# Side-chain substitutions in a minibinder against a bacterial monooxygenase

The target is a bacterial monooxygenase, possibly a single domain of it.

Target sequence: MTRRVRVLVWHADLGAPEELLETYHQVSRKMAGTAGLLGNELLRSTTEPGTYVLISEWESLAAFRAWDVSDGHLVTVPLRRFRDPRRPGRPFDICEVDAAY

Starting binder sequence: SKKLKRLLRELKAALEEIEKAAMWMRKLKKKGAKTGKYAKYYAAYAPHYRMYRRRARRVRREIRRVLR

Here is the predicted structure of the unmutated complex.
């Protein structure tokens, strides 16, 4: 009953999309090899200019949670300044893959 | 009311973000008095902490208006 997990984190480019992209690359290179991490991608919104979503995929919720509470999560901190302040709730969502085709 | 329930959920989310940021900032301050590596992590968490503090204050004001 172990489901893959997708974590979505909303970002705003703050007028500096090239800086956001470079930061994403630097962080993703440091994330390579993280236990339970299956990959990640950075999505650019086509409907809300300046908005990006970073999606990471994990083998399980337990794998994500173990990483999230560890010092290892700190490699992602350079991206934190881009987290979208306009989002009214949490800047992220943690979703189990409930179905796929 | 649906408006009040939405505001309470938003407040809860803000308070959780405040608590997580405060915990990591405290941990980073304890670790990092002598190295620049942890100072930049602290600096990245501090604006996040301040923003959610402001949001919690705004949401509390809105809750008080609904309850009047």
């Amino acid at each position: 009953m172990t489901r893959r997990v997708r974590v979505l984190v909303w970002h705003a480019d703050l007028g500096a999309p090239e800086e956001l992209l470079e930061t994403y690359h630097q962080v993703s290179r440091k994330m390579a090899g993280t236990a339970g991490l299956l990959g990640n991608e950075l999505l650019r919104s086509t409907t809300e200019p300046g908005t990006y979503v970073l999606i990471s995929e994990w083998e399980s919720l337990a794998a994500f949670r173990a990483w999230d509470v560890s010092d290892g999560h700190l490699v992602t901190v350079p991206l934190r300044r881009f987290r979208d302040p306009r989002r009214p709730g949490r800047p992220f969502d943690i979703c189990e893959v409930d179905a796929a085709y | 009311s649906k408006k009040l329930k939405r505001l309470l959920r938003e407040l809860k989310a803000a308070l959780e973000e405040i608590e997580k940021a405060a915990m990591w900032m405290r941990k980073l301050k304890k670790k990092g008095a002598k190295t620049g590596k942890y100072a930049k992590y602290y600096a990245a968490y501090a604006p996040h902490y301040r923003m959610y503090r402001r949001r919690a204050r705004r949401v509390r004001r809105e809750i008080r208006r609904v309850l009047r």

Every structure and outcome described here is a computed prediction, and none comes from a binding experiment.

## The target helix around Leu74

Round 1 introduces L28D/Y45F, and the variant is a much poorer predicted binder. In the parent, the best design so far, binder Leu28 rests against target Leu74. Binder Tyr45 hydrogen-bonds to target His73 and Arg80 while lying against Val77 and Arg80. The variant has no reliable pose. Aspartate brings charge to a hydrophobic contact and phenylalanine lacks the hydroxyl, so either could be responsible.

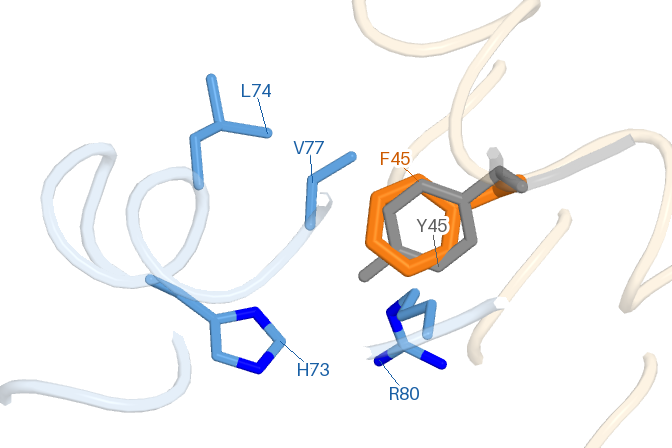
Y45F beside target His73, Leu74, Val77 and Arg80, with the old side chain in gray, the new one in orange and target residues in blue. These views use one predicted model apiece and draw its polar contacts as dashes; the text follows the consensus of the predictions, so the two can differ.

In round 2, K31R/Y41F is predicted to be tolerated, with no real gain, so the parent stays. Binder Arg31 keeps the lysine's salt bridge to target Asp71, although binder Lys27 loses its own. Binder Phe41 still covers target Leu74 but lets go of Val77, which binder Ala44 now meets. Preserving the charge and the ring probably keeps the effect small.

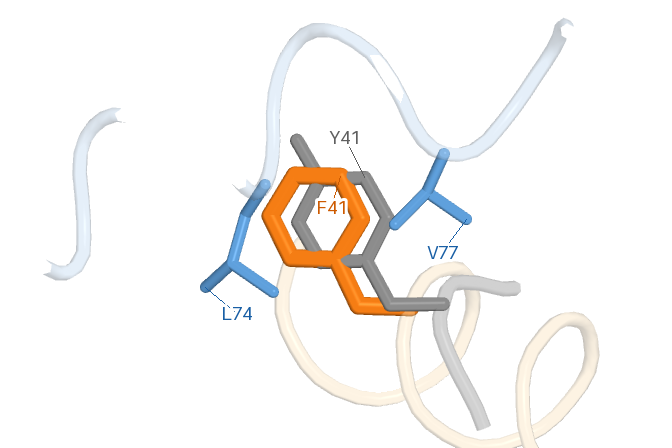
Y41F with target Leu74 and Val77.

L28F/Y45I, in round 3, is predicted to be damaging. No dependable pose emerges. Both new binder residues are hydrophobic, but isoleucine cannot make the tyrosine's hydrogen bonds, and phenylalanine may fit target Leu74 less well than leucine does.

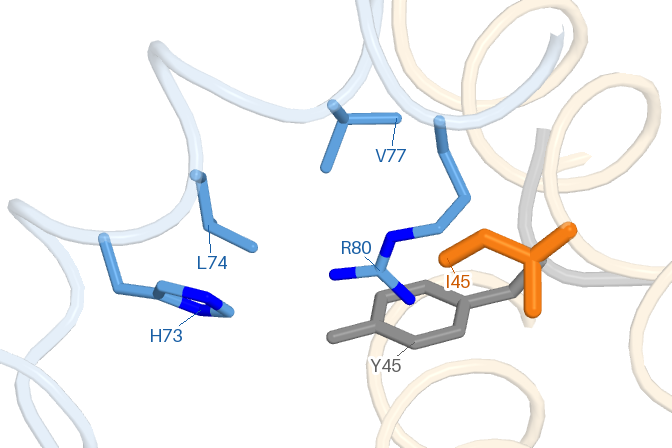
Y45I with target His73, Leu74, Val77 and Arg80.

Round 4 tests L28W/Y45V and yields a far poorer predicted binder, again with an uncertain pose. Tryptophan adds bulk near target Leu74, while valine is probably too short to span target His73 and Arg80. Binder positions 28 and 45 have changed together each time, so their effects cannot be separated.

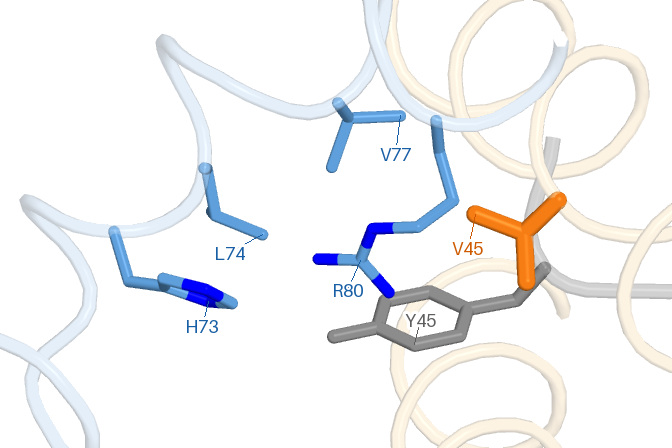
Y45V with target His73, Leu74, Val77 and Arg80.

## The middle of the binder's second helix

In round 5, M51Y/Y52Q gives a poorer predicted binder that cannot be placed with confidence. In the parent, binder Met51 only grazes target Pro85, and binder Tyr52 lightly brushes the target loop at Gly89, Arg90 and Pro91. Such faint contacts do not explain the loss.

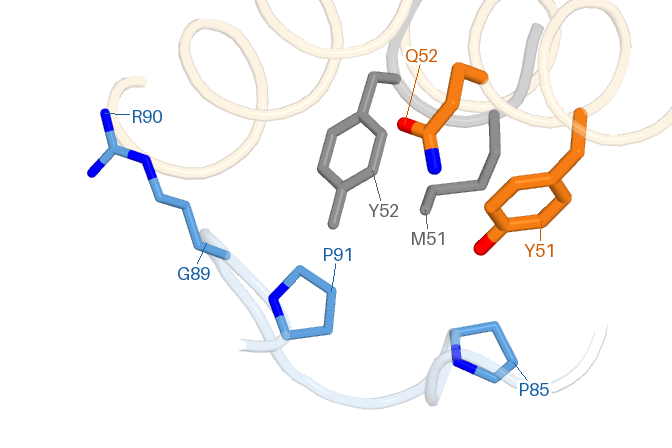
M51Y/Y52Q with target Pro85, Gly89, Arg90 and Pro91.

A44T/P47R, in round 6, is predicted to be advantageous and becomes the parent. Binder Ala44 hardly reaches target Val77 and Arg80, whereas the larger Thr44 sits against both. Binder Arg47 only skims target Arg81, but replacing a proline may make the helix more regular. Binder His48 gains a hydrogen bond to the backbone of target Arg80, while binder Lys27 loses its salt bridge to target Asp71. Either substitution could account for the gain.

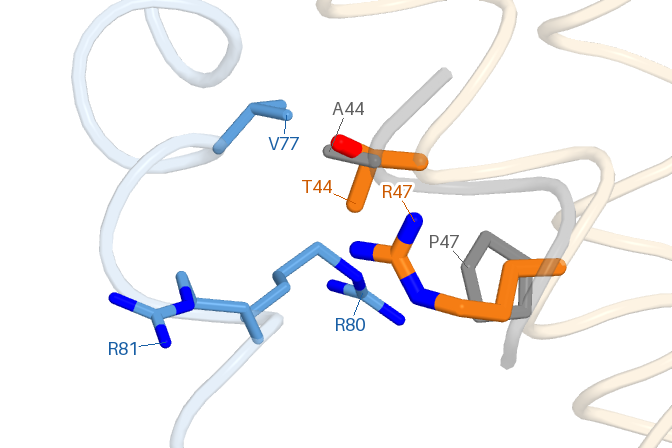
A44T/P47R with target Val77, Arg80 and Arg81.

## Target Arg80 and the Pro88 loop

Round 7 brings E17A/K27S, which is predicted to be tolerated but leaves the parent in place. Binder Glu17 is only marginally in contact with target Arg80 and Phe92, as is binder Lys27 with target Val69. The shorter replacements make no lasting contact, perhaps at little cost because so little is given up. Some packing by binder Trp24 and Leu28 also lapses.

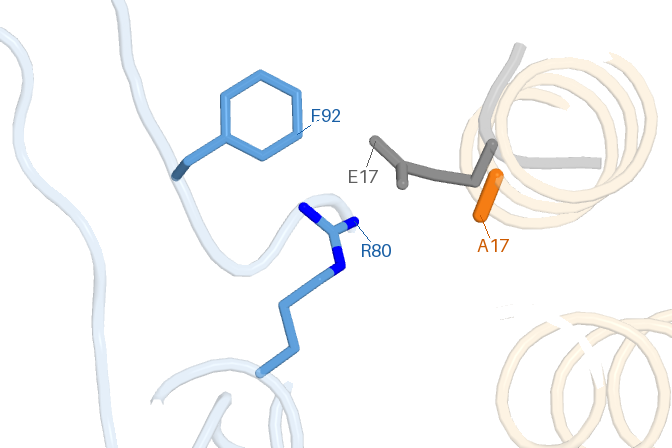
E17A with target Arg80 and Phe92.

With A13T/R55F, round 8 produces a better predicted binder, and both substitutions are carried forward. On the binder's first helix, Ala13 lies against target Arg90, whereas Thr13 meets Pro91. On the second, Arg55 hydrogen-bonds to the target backbone at Pro85, Arg87 and Gly89, whereas Phe55 lies on Pro88 and Gly89. Proline and glycine offer a good surface for a flat ring, and removing a positive charge may help beside this arginine-rich loop.

Nearby, binder Glu10 and Met51 settle against target Gly89 and Pro88 respectively, and binder Tyr52 hydrogen-bonds to the Pro88 backbone. The salt bridge from binder Glu16 to target Arg90 is lost. The gain belongs to the pair, since neither substitution is tested alone.

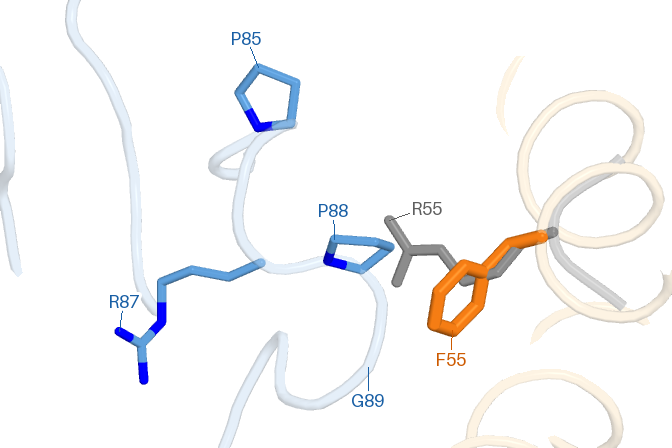
R55F with target Pro85, Arg87, Pro88 and Gly89.

Round 9 tries E17W/F55L, a combination predicted to be severely damaging. In the current parent, binder Glu17 forms a salt bridge with target Arg80, which tryptophan cannot replace. Leucine also removes the ring that covers target Pro88 and Gly89. The model finds no convincing pose.

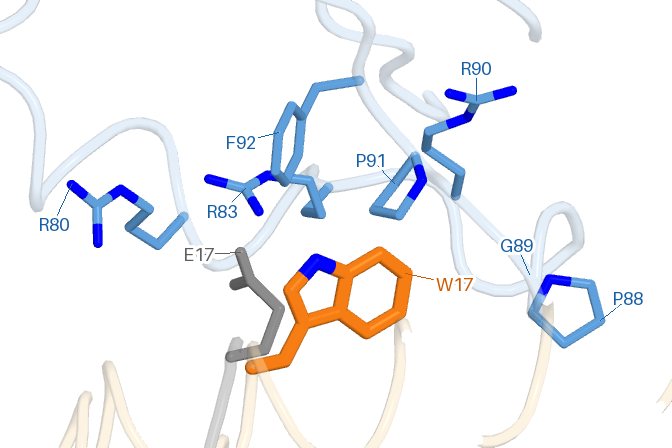
E17W with target Arg80, Arg83 and the stretch from Pro88 to Phe92.

K31P/F55Y makes the round 10 variant a much poorer predicted binder. Proline at binder position 31 gives up the salt bridge to target Asp71 and may distort the first helix, consistent with binder Leu28 leaving target Leu74. Binder Tyr55 keeps target Gly89 but not Pro88, and binder Glu17 trades target Arg80 for Phe92. With both sites disturbed, the added hydroxyl cannot be singled out.

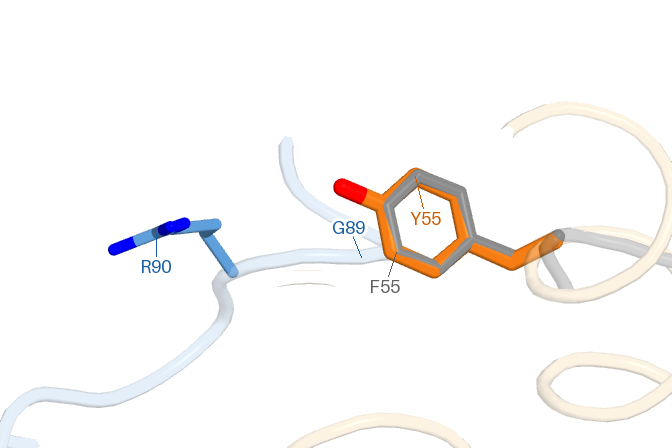
F55Y with target Gly89 and Arg90, the old binder laid onto the new pose.

## The target surface from Asp68 to Gly89

In round 11, E17A/Y41K is predicted to be highly damaging, and the pose is unresolved. Binder Tyr41 covers target Leu74, Val77 and Pro78, a hydrophobic patch ill suited to a charged lysine. E17A was part of a tolerated pair in round 7, but here it removes a salt bridge to target Arg80 that the earlier parent lacked. The cost of a substitution may therefore depend on its parent.

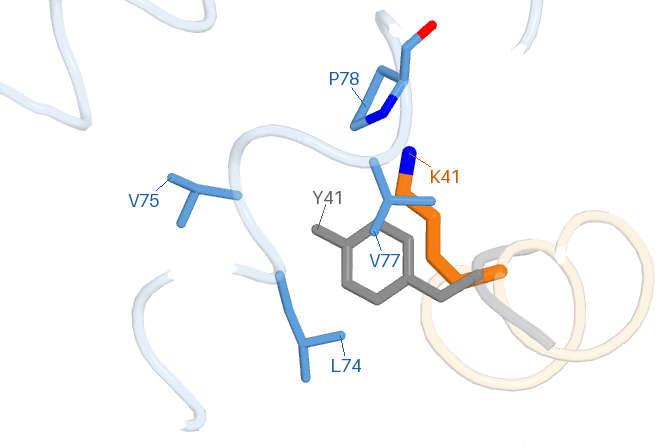
Y41K with target Leu74, Val75, Val77 and Pro78, the variant laid onto the parent's pose.

Round 12 pairs K20G with F55L, and the result is a far poorer predicted binder. Glycine at binder position 20 removes a salt bridge to target Asp68 and tends to destabilize helices. Relief from the lysine's proximity to target Arg80, a like charge, evidently does not compensate. Binder Leu55 reaches target Pro88 but no longer Gly89, and binder Thr13 and Met51 also come away from the loop.

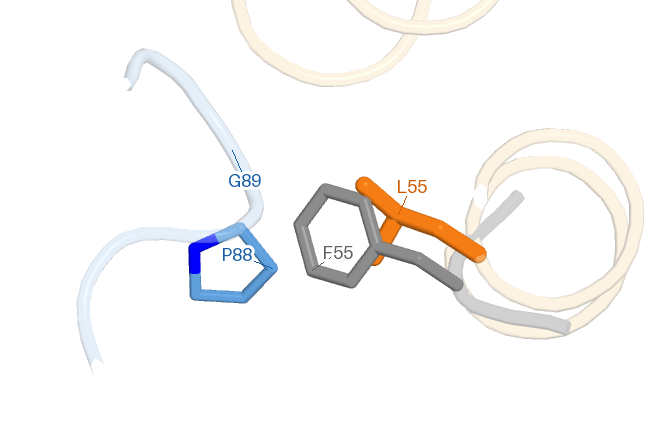
F55L with target Pro88 and Gly89.

For L28V/T44L, in round 13, the predicted damage is large. The shorter binder Val28 scarcely reaches target Leu74, and binder Leu44 lies against target Arg81 instead of Val77. Some new contacts appear, but the salt bridge from binder Glu17 to target Arg80 breaks. Side-chain size seems to matter here even when the replacements are hydrophobic.

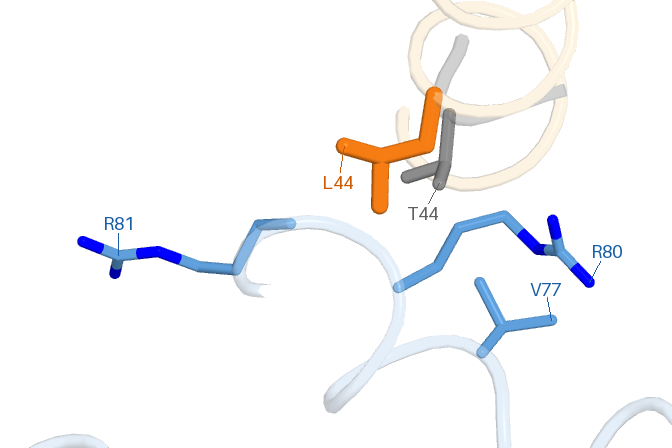
T44L with target Val77, Arg80 and Arg81.

Y41W/R58K, in round 14, gives a poorer predicted binder. Binder Trp41 retains target Leu74 and Val77 but misses Pro78, and binder Lys58 loses the arginine's glancing contact with target Pro88. The larger ring may fit the patch less well, though these small differences explain the outcome only weakly.

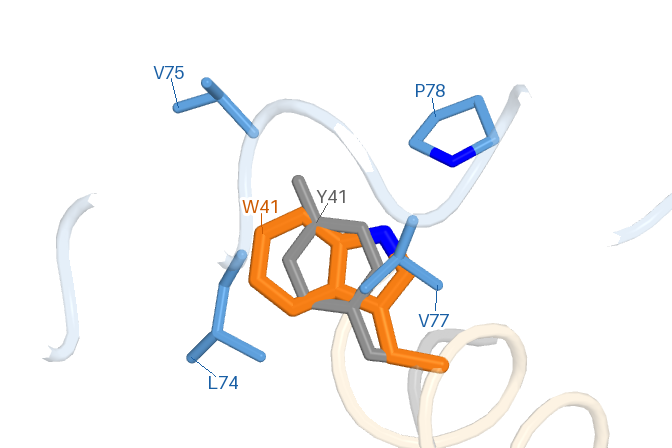
Y41W with target Leu74, Val75, Val77 and Pro78.

Round 15 tests E17Y/Y41I, which is predicted to be strongly damaging. No trustworthy pose is found. The binder loses the acid that pairs with target Arg80, and isoleucine probably cannot cover target Leu74, Val77 and Pro78 as a ring does.

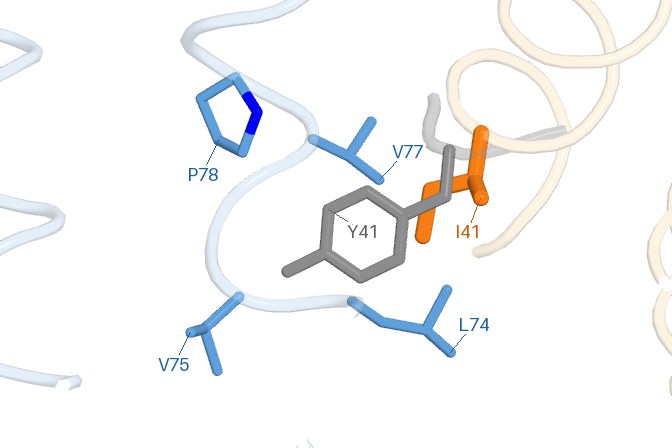
Y41I with target Leu74, Val75, Val77 and Pro78.

E17Q/Y45S, in round 16, leaves a much poorer predicted binder with no well-defined pose. Glutamine keeps the shape of binder Glu17 without its charge. Serine keeps a hydroxyl at binder position 45 but lacks the reach and surface of tyrosine. Both substitutions plausibly weaken the hold on target Arg80.

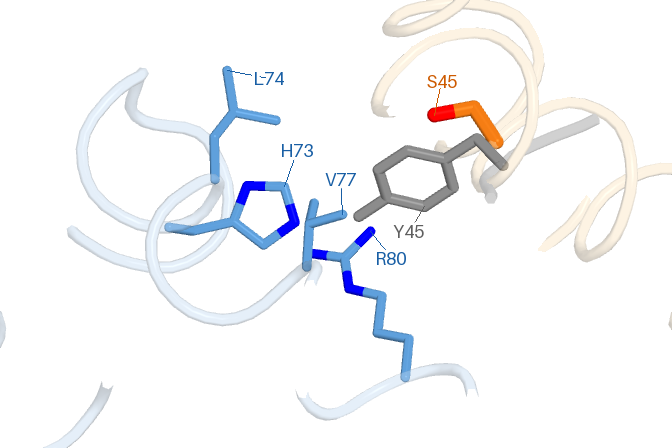
Y45S with target His73, Leu74, Val77 and Arg80.

## The target loop around Gly89

In round 17, R9Q/F55W is predicted to be very damaging. Binder position 9 makes no persistent contact before or after. Binder Trp55 leaves target Pro88 and Gly89 for Arg90, Pro91 and Phe92, and the whole pose shifts, breaking the salt bridge from binder Glu17 to target Arg80. The bulkier ring is the likelier cause, although it is not tested alone.

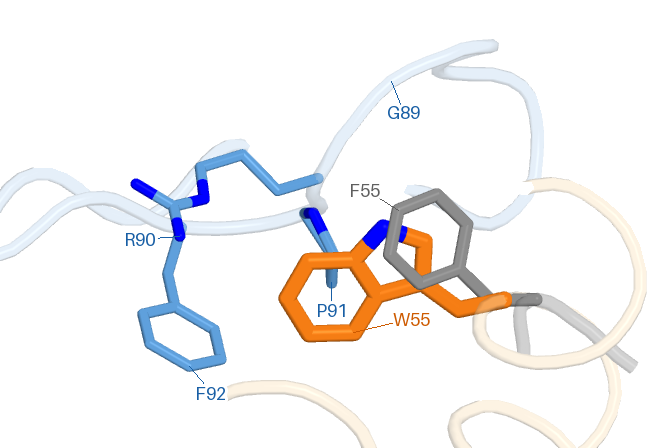
F55W with target Gly89, Arg90, Pro91 and Phe92, the old binder laid onto the new pose.

Round 18 introduces E10D/M23F, giving a better predicted binder that replaces the parent. Binder Asp10 touches target Gly89 more lightly than the glutamate does, and neither methionine nor phenylalanine at binder position 23 contacts the target consistently. Binder Lys27 regains its salt bridge to target Asp71, while binder Met51 leaves target Pro88. The contacts at the substituted positions do not explain the gain.

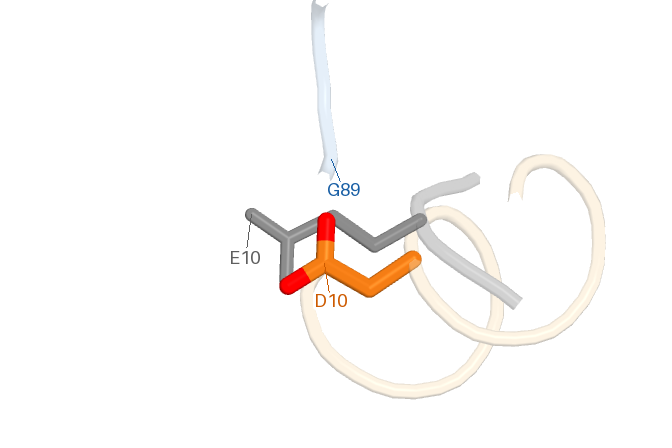
E10D with target Gly89.

## The whole interface

The best design is the round 18 variant, carrying E10D/A13T/M23F/A44T/P47R/R55F. It is a far better predicted binder than the starting design, and its interface is modelled with confidence.

Final binder sequence: SKKLKRLLRDLKTALEEIEKAAFWMRKLKKKGAKTGKYAKYYATYARHYRMYRRFARRVRREIRRVLR

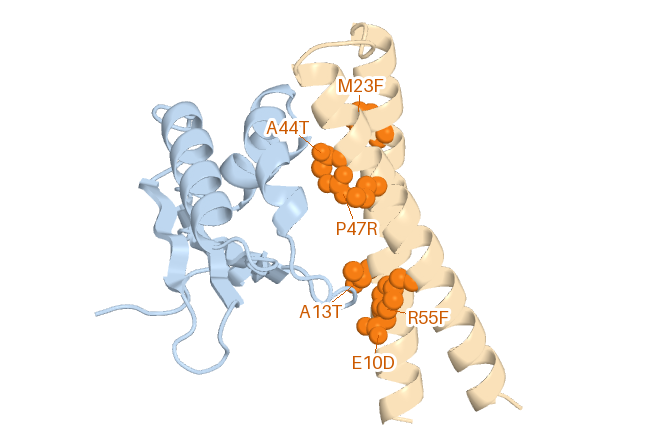
The final complex, with the target in pale blue, the binder in pale orange and the side chains that differ from the start as orange spheres.

On the target's helical surface, the predictions favor hydrophobic cover from binder Trp24, Leu28 and Tyr41 around target Leu74, with a modestly sized Thr44 against target Val77. Position 41 appears to need a ring, with tyrosine or phenylalanine preferred. Binder Tyr45 combines packing with hydrogen bonds to target His73 and Arg80, and every variant that replaces it fares worse.

Around that core, they favor complementary charges: binder Glu17 for target Arg80, Lys20 for target Asp68, and Lys27 and a basic residue at position 31 for target Asp71. Binder His48 adds a hydrogen bond to target Arg80. At the target loop, they favor binder Phe55 over Pro88 and Gly89, supported by binder Tyr52 and Thr13, which both pack against the loop and hydrogen-bond to its backbone.

The predictions disfavor charges on the hydrophobic patch, proline or glycine in place of the first helix's salt-bridging lysines, and resizing binder positions 28, 45 or 55. Because every round changes a pair of residues, these single-position preferences remain inferences.